# A helical minibinder against a bacterial phosphotyrosine protein phosphatase

The target is a phosphotyrosine protein phosphatase from Eubacteriales, possibly one domain of a larger protein. The site comprises an exposed helix, its flanking loops and a neighboring patch from later in the chain. A 93-residue minibinder lays two helices across it.

Target sequence: MKKYDKLIFVDSDDTDRAPMASAIMQKKYLLSPLKVCSRGLVVLFPEPVNQKAEAVLVSNGLTAKEHAATQLSQEDISGKVLLLTMEEAQKEKIRTGYTNALNVYTIAEYTGVSEDVAPLYGAPLSAYGKCYETLEALINRLVIQLNEEELKK

Starting binder: NPELERSKAKQWKSVKTFASIVARQRRLQRAAARGEGAEEATPAALAEVAKERREAEEVLDKSEKEWFVLRPKLPRDYDREQRRARGEPDDDD

In silico complex, binder last:
Amino acid sequence: MKKYDKLIFVDSDDTDRAPMASAIMQKKYLLSPLKVCSRGLVVLFPEPVNQKAEAVLVSNGLTAKEHAATQLSQEDISGKVLLLTMEEAQKEKIRTGYTNALNVYTIAEYTGVSEDVAPLYGAPLSAYGKCYETLEALINRLVIQLNEEELKK
Amino acid sequence: NPELERSKAKQWKSVKTFASIVARQRRLQRAAARGEGAEEATPAALAEVAKERREAEEVLDKSEKEWFVLRPKLPRDYDREQRRARGEPDDDD
Repeated sequence: MKKYDKLIFVDSDDTDRAPMASAIMQKKYLLSPLKVCSRGLVVLFPEPVNQKAEAVLVSNGLTAKEHAATQLSQEDISGKVLLLTMEEAQKEKIRTGYTNALNVYTIAEYTGVSEDVAPLYGAPLSAYGKCYETLEALINRLVIQLNEEELKK
Repeated sequence: NPELERSKAKQWKSVKTFASIVARQRRLQRAAARGEGAEEATPAALAEVAKERREAEEVLDKSEKEWFVLRPKLPRDYDREQRRARGEPDDDD
């Protein structure tokens, strides 16, 4: 029986780390496909992806040009939705601000690594490049884990 | 808001320019490594495209800073701006 129907990457504002993770994940092969998107904890308007994030994505054959920052809503949450946050504080905000958020983890925690994904907040392009590499490595671990879980069925 | 729309257009132009330069750099680097097109992939050509890339990165950074000035402020942006104005580091906790 399929554990998740949807994967949501969550960040504070849905303009850099989360849409990058979503773009990377959407190109990965899963034995049982998931719907993949990103959300922000505080979104004031449908802000486009940060341009340094998009530059790094395009340099790696990806894009989030059509992305618009989207507020995480109660409607996004169910027992079949996996929520992966960039940082521990974001996970705790979901747990206290939403109901039925049973599958909320940091991406680091879910994939078995010790350090969360560091915030970018106007960092130089090189930091966006390193963030991309970190996210891709975590997502490669995630894909292996999800495919192994599917094979146990 | 016309200022926001102009800033968005400027951003996408700067991203497209950067991506084009990176693609050309990669083509030259591959040609140099394989010996193919060595006449076009000279050390001078590689140095020039590297310079163009650095300049495009500066344009991206400047365009991003202009966007941060124009866009609606998030609570975390306001708090960080107040700390920076006082000379305090960002709070990780």

All structures and changes in binding described here are computed, and none has been confirmed by measurement. Each candidate is built from the running best and compared with it.

## The second helix, opposite target Gln51, Lys52 and Leu125

The first candidate combines D61L and R80E. Binder Asp61 forms a salt bridge with target Lys52, while binder Arg80 has no lasting contact. The pair seems strongly unfavorable to predicted binding, and the start remains the running best. The model cannot place this binder reliably. Losing the charge pair is a plausible cause, though R80E may contribute.

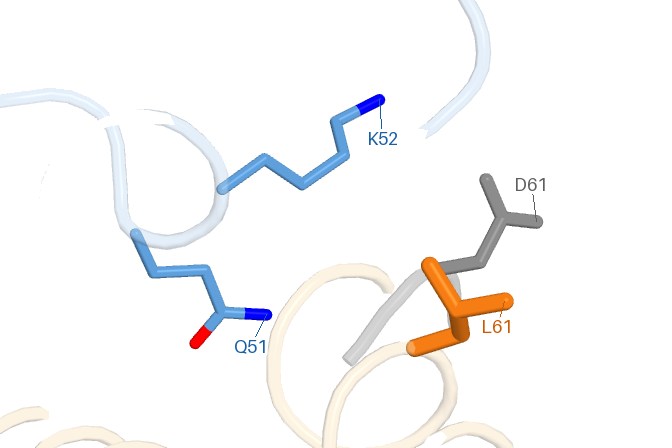
D61L beside target Gln51 and Lys52, with the old side chain gray, the new one orange and target residues blue. Each close-up shows one of several predicted models, with close polar atoms joined by dashes; the discussion ignores those that don't recur across predictions.

Next come R26S and E57F. Binder Arg26 hydrogen-bonds to the backbone of target Ser59, and binder Glu57 rests against target Leu125. This candidate is predicted to underperform the running best by a wide margin. No dependable binding mode emerges, which could reflect the missing hydrogen bond, a bulky ring beside Leu125, or both.

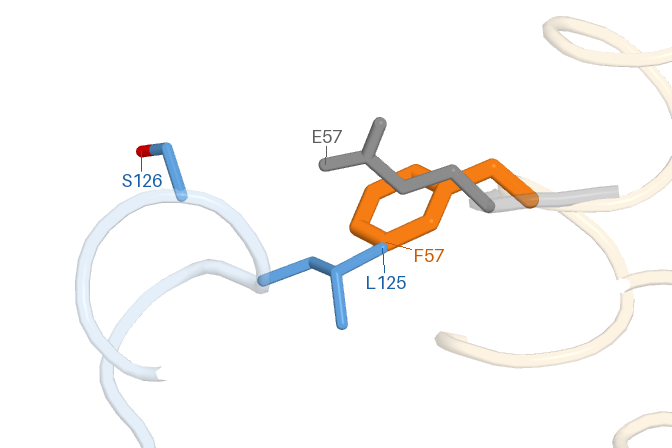
E57F near target Leu125 and Ser126, with the variant laid onto the earlier design's pose.

L60I and D61Y alter adjacent binder residues: Leu60, which grazes target Gln51, Ala55 and Leu125, and the salt-bridging Asp61. The modelled interface is plausibly less stable. The binder shifts, with Ile60 meeting target Gln51 and Tyr61 lying against target Lys52 and Leu125, hydrogen-bonded to the latter's backbone. These contacts apparently do not repay the loss of the salt bridge and of the hydrogen bond from binder Glu64 to target Tyr128.

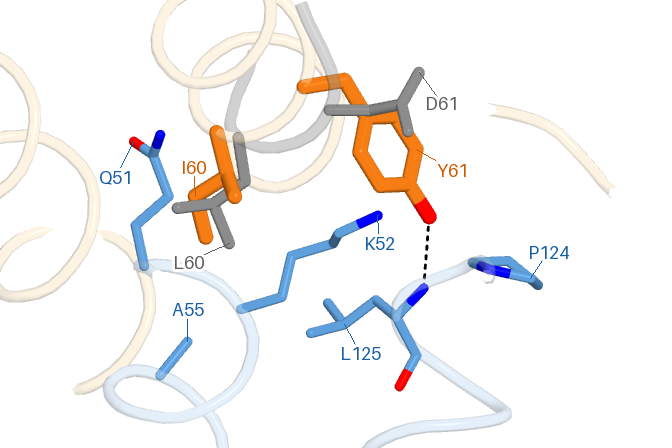
L60I and D61Y among target Gln51, Lys52, Ala55, Pro124 and Leu125.

E57Y and R71H replace the glutamate beside target Leu125 and the arginine that pairs with target Glu47. Together they greatly weaken predicted affinity, and the binder's placement becomes uncertain. Both candidates with an aromatic residue at position 57 fare badly, suggesting that a ring fits poorly there, but neither tests it alone.

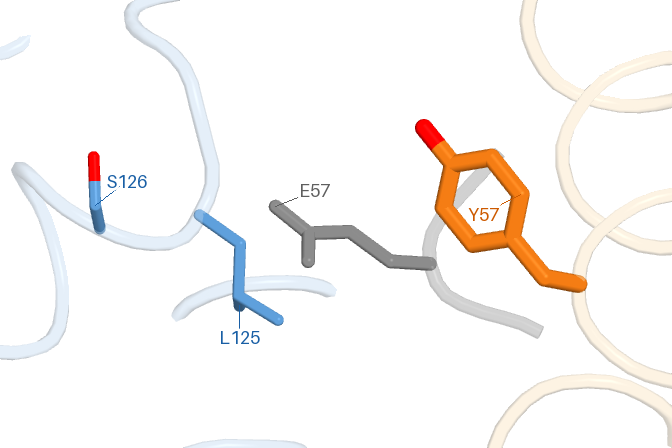
E57Y near target Leu125 and Ser126, with the variant superposed on the earlier design's pose.

S63G removes a binder side chain that hydrogen-bonds to target Gln51. The replacement appears favorable to predicted binding, and this candidate becomes the running best. Gly63 only brushes Gln51, but binder Val15 now reaches target Val58, and binder Phe68 reaches target Tyr121. Glycine usually costs helix stability, so I suspect the room it frees lets the surrounding surfaces fit better.

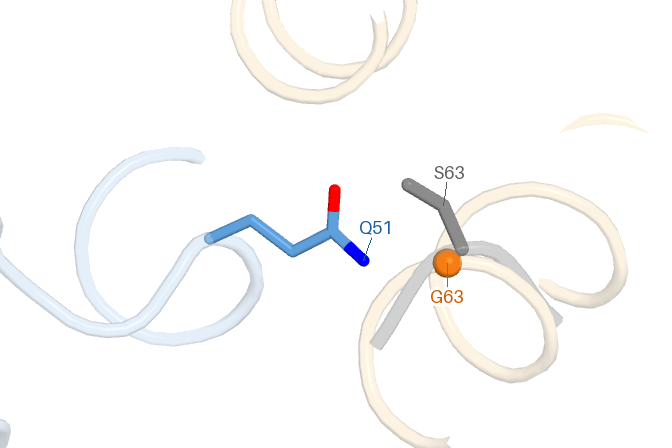
S63G opposite target Gln51.

## The binder's aromatic side chains

In the candidate with F18K and E81F, the old Phe18 covers target Ala55 and Leu125, while binder Glu81 makes no consistent contact. It falls far short of the running best in computed binding. The binder docks differently, with its Lys18 forming a salt bridge to target Glu136. A charge is probably unwelcome on the original nonpolar patch, although E81F cannot be excluded.

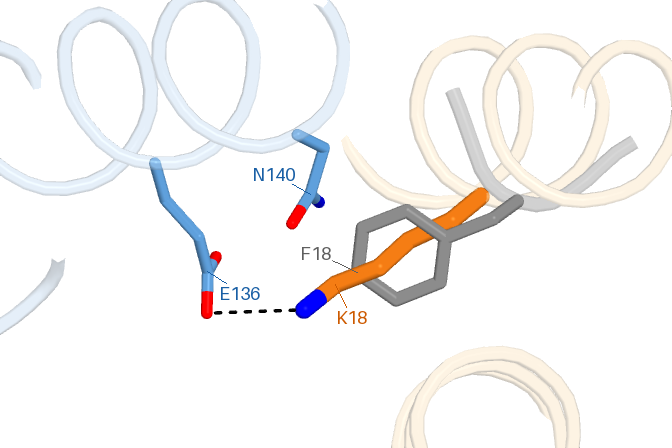
F18K with target Glu136 and Asn140, the old binder laid onto the new pose.

S14L and W67V change one residue in each helix. Binder Ser14 now just skims target Gln51, whereas binder Trp67 spreads over target Phe45, Glu47 and Pro48 and hydrogen-bonds to Glu47. The interface is predicted to be far less stable, with no trustworthy arrangement to inspect. Valine offers neither the indole's broad face nor its hydrogen-bond donor, making W67V the likelier cause.

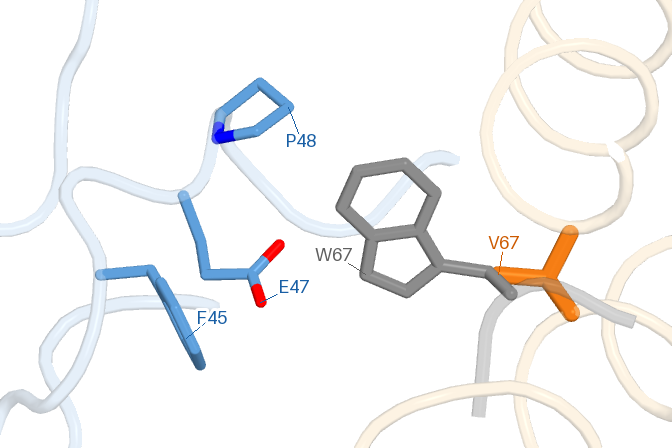
W67V against target Phe45, Glu47 and Pro48.

W12K and W67Y replace both that tryptophan and binder Trp12, which lies along target Glu54 and Lys65. Expected affinity drops. Binder Tyr67 keeps a hydrogen bond to target Glu47 but gives up Phe45 and Pro48, and binder Lys12 scarcely reaches target Gln51. Binder Val15 and Leu74 also lose target Val58 and Leu44, respectively. Tyrosine may be only a partial substitute for the indole, though the two replacements are not separated.

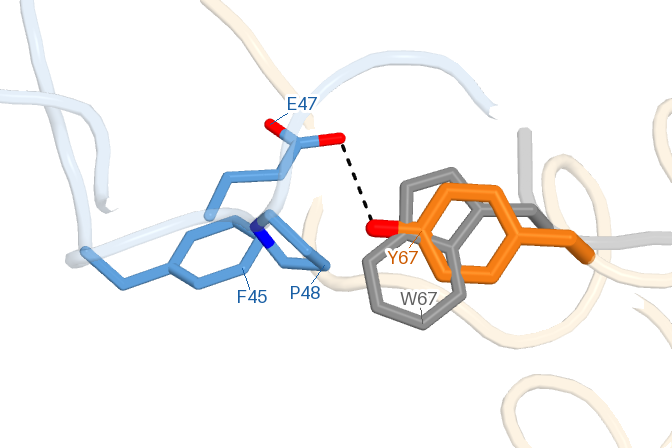
W67Y beside target Phe45, Glu47 and Pro48.

F18Y adds a hydroxyl to the ring over target Ala55 and Leu125, and P75A replaces a proline with no persistent contact in the running best. The pair seems highly favorable to predicted binding, and both join S63G in the new running best. Binder Tyr18 keeps the ring's partners, and Ala75 settles against target Leu44 and Phe45.

The binder also shifts. Its Leu4 gains target Pro48 and its Ala19 and Val22 gain target Ser59, while its Pro72 leaves target Phe45 and its Leu74 leaves target Leu44. Removing proline may let the helix sit better against the loop, but the credit belongs to the pair.

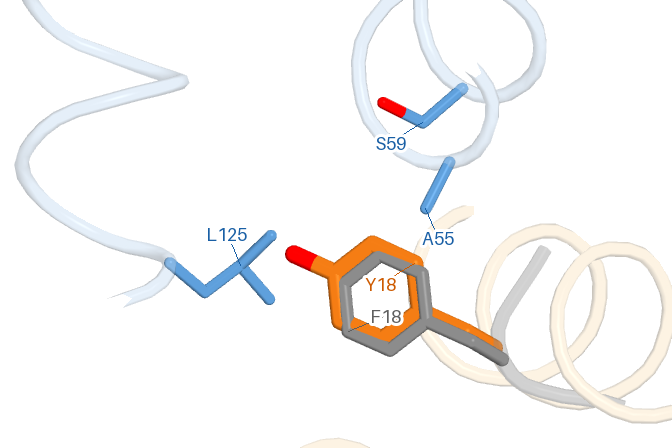
F18Y with target Ala55, Ser59 and Leu125.

## The edges of the site

L74F puts a ring where binder Leu74 touches target Phe45. This candidate roughly matches the running best in predicted binding and is not kept. Phe74 meets the same partner, while binder Leu4 loses target Pro48. An aromatic side chain seems to offer no net advantage here.

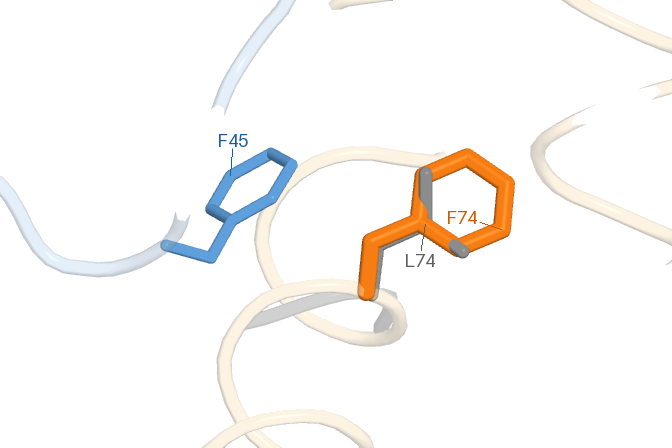
L74F next to target Phe45.

E57D shortens the acid beside target Leu125, and F68R replaces the ring touching target Tyr121. The modelled interface is plausibly as stable as before, so the running best stands. Binder Asp57 still reaches Leu125, Arg68 only grazes target Tyr121 and Gly122, and binder Ala19 and Val22 lose target Ser59. Unless the replacements offset each other, the Phe68 contact contributes little.

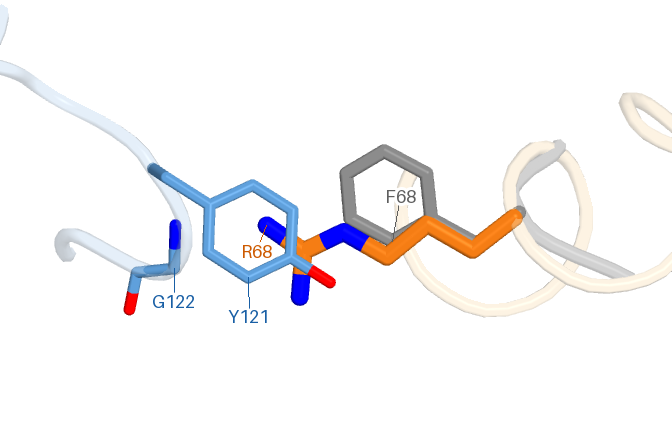
F68R near target Tyr121 and Gly122.

## The first helix, opposite target Val58

W12M exchanges the binder tryptophan that now spans target Glu54, Val58 and Lys65. Predicted affinity stays about the same, and the replacement is not carried forward. Met12 has no stable contact, so the tryptophan's packing looks dispensable. That points toward W67Y in the earlier pairing with W12K, although lysine could carry its own penalty.

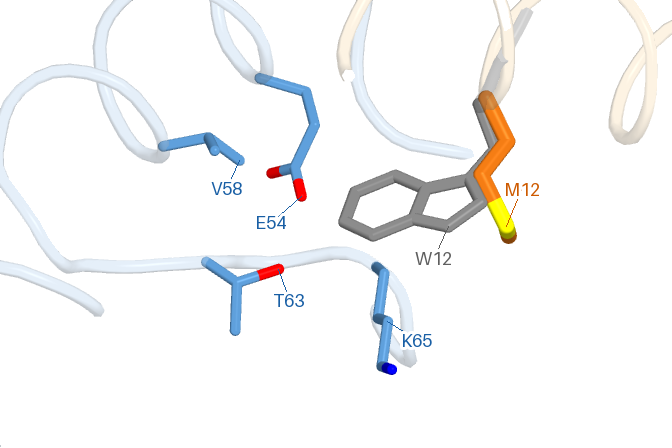
W12M with target Glu54, Val58, Thr63 and Lys65.

A19L enlarges the binder alanine facing target Val58 and Ser59. It appears strongly unfavorable to computed binding. Leu19 retains only Val58, and binder Leu4, Trp12 and Val15 lose target Pro48, Val58 and Glu54, respectively. With losses running along the helix from a single replacement, I infer that leucine acts as a wedge where the surfaces need to lie close.

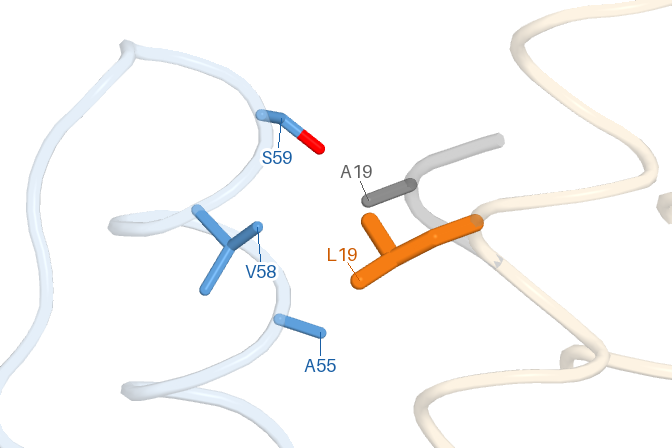
A19L facing target Ala55, Val58 and Ser59.

## The target's Leu44–Glu47 loop and Ala55 patch

R71N replaces the binder arginine that lies against target Phe45 and forms a salt bridge with target Glu47. This candidate is predicted to bind about as well as the running best, which stays unchanged. Asn71 still touches Phe45 and hydrogen-bonds to Glu47, so a neutral donor apparently suffices. Lost charge alone is therefore unlikely to explain the result of E57Y with R71H.

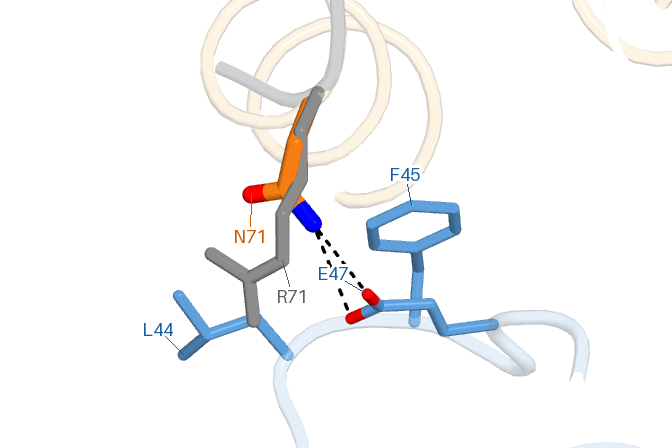
R71N beside target Leu44, Phe45 and Glu47.

Y18L and A75I change the ring over target Ala55 and Leu125 and the alanine against target Leu44 and Phe45. The computed interface is plausibly less stable. Binder Ile75 keeps both loop partners, but Leu18 hardly reaches its patch. Binder Leu60 moves from target Ala55 to Gln51, binder Asp61 loses its packing against target Lys52, and binder Glu64 loses its hydrogen bond to target Tyr128. Leucine may be too short at position 18, or isoleucine may disturb the fit from position 75.

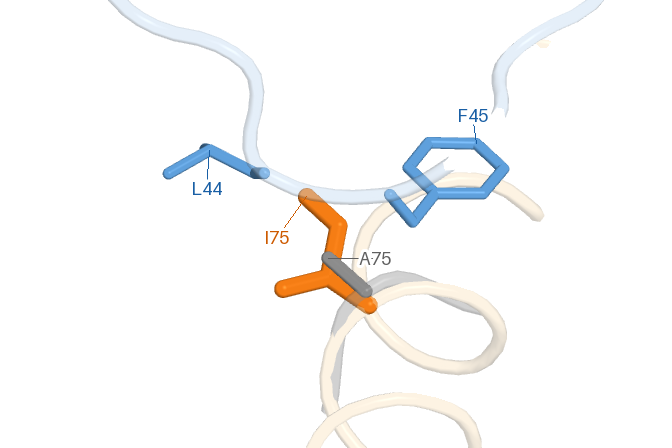
A75I against target Leu44 and Phe45.

L74R introduces a charge in place of the leucine on target Phe45. It weakens predicted affinity. Binder Arg74 instead contacts target Leu44 and hydrogen-bonds to its backbone. Binder Tyr78 trades target Phe45 and Pro46 for Val42, and binder Leu4 loses target Pro48, while binder Leu60 and Pro72 gain target Gln51 and Phe45, respectively. These mixed changes give no clear cause, but the tolerance of phenylalanine suggests that position 74 prefers a hydrophobic side chain.

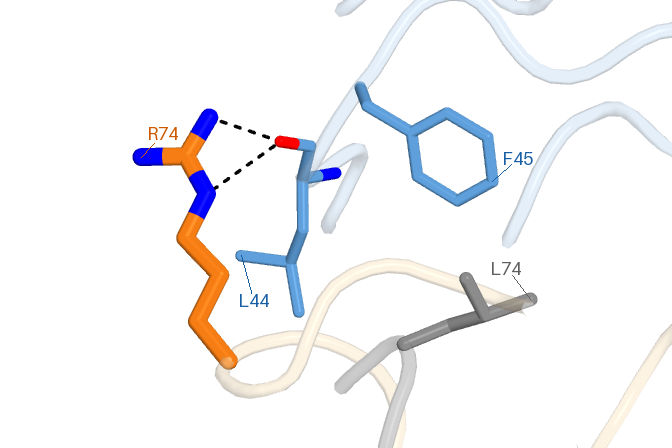
L74R near target Leu44 and Phe45, the old binder laid onto the new pose.

## The interface as a whole

The best design carries F18Y, S63G and P75A, and it is predicted to bind far better than the start, with a confidently modelled interface.

Final binder: NPELERSKAKQWKSVKTYASIVARQRRLQRAAARGEGAEEATPAALAEVAKERREAEEVLDKGEKEWFVLRPKLARDYDREQRRARGEPDDDD

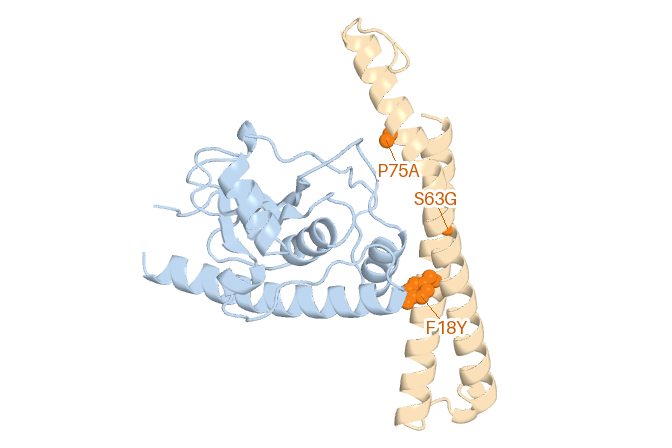
The whole final complex, with the target pale blue, the binder pale orange and the side chains that differ from the start as orange spheres.

The predictions favor broad rings interspersed with small residues. On the binder, that means an aromatic at position 18 over target Ala55 and Leu125, and tryptophan at 67 over target Phe45, Glu47 and Pro48. Alanine suits 19 and glycine suits 63, while alanine at 75 is favored together with Tyr18. Around target Lys52, the preferred models keep binder Asp61 and Glu64, though the latter is never varied. Binder position 71 accepts arginine or asparagine as a partner for target Glu47, position 74 prefers a hydrophobe, and positions 12 and 68 allow some latitude.

The clearest things to avoid in the binder are leucine-sized bulk at 19 and arginine at 74. On the weaker evidence of paired replacements, the predictions also disfavor rings at 57, loss of the acid at 61, nonaromatic residues at 18 and smaller side chains at 67.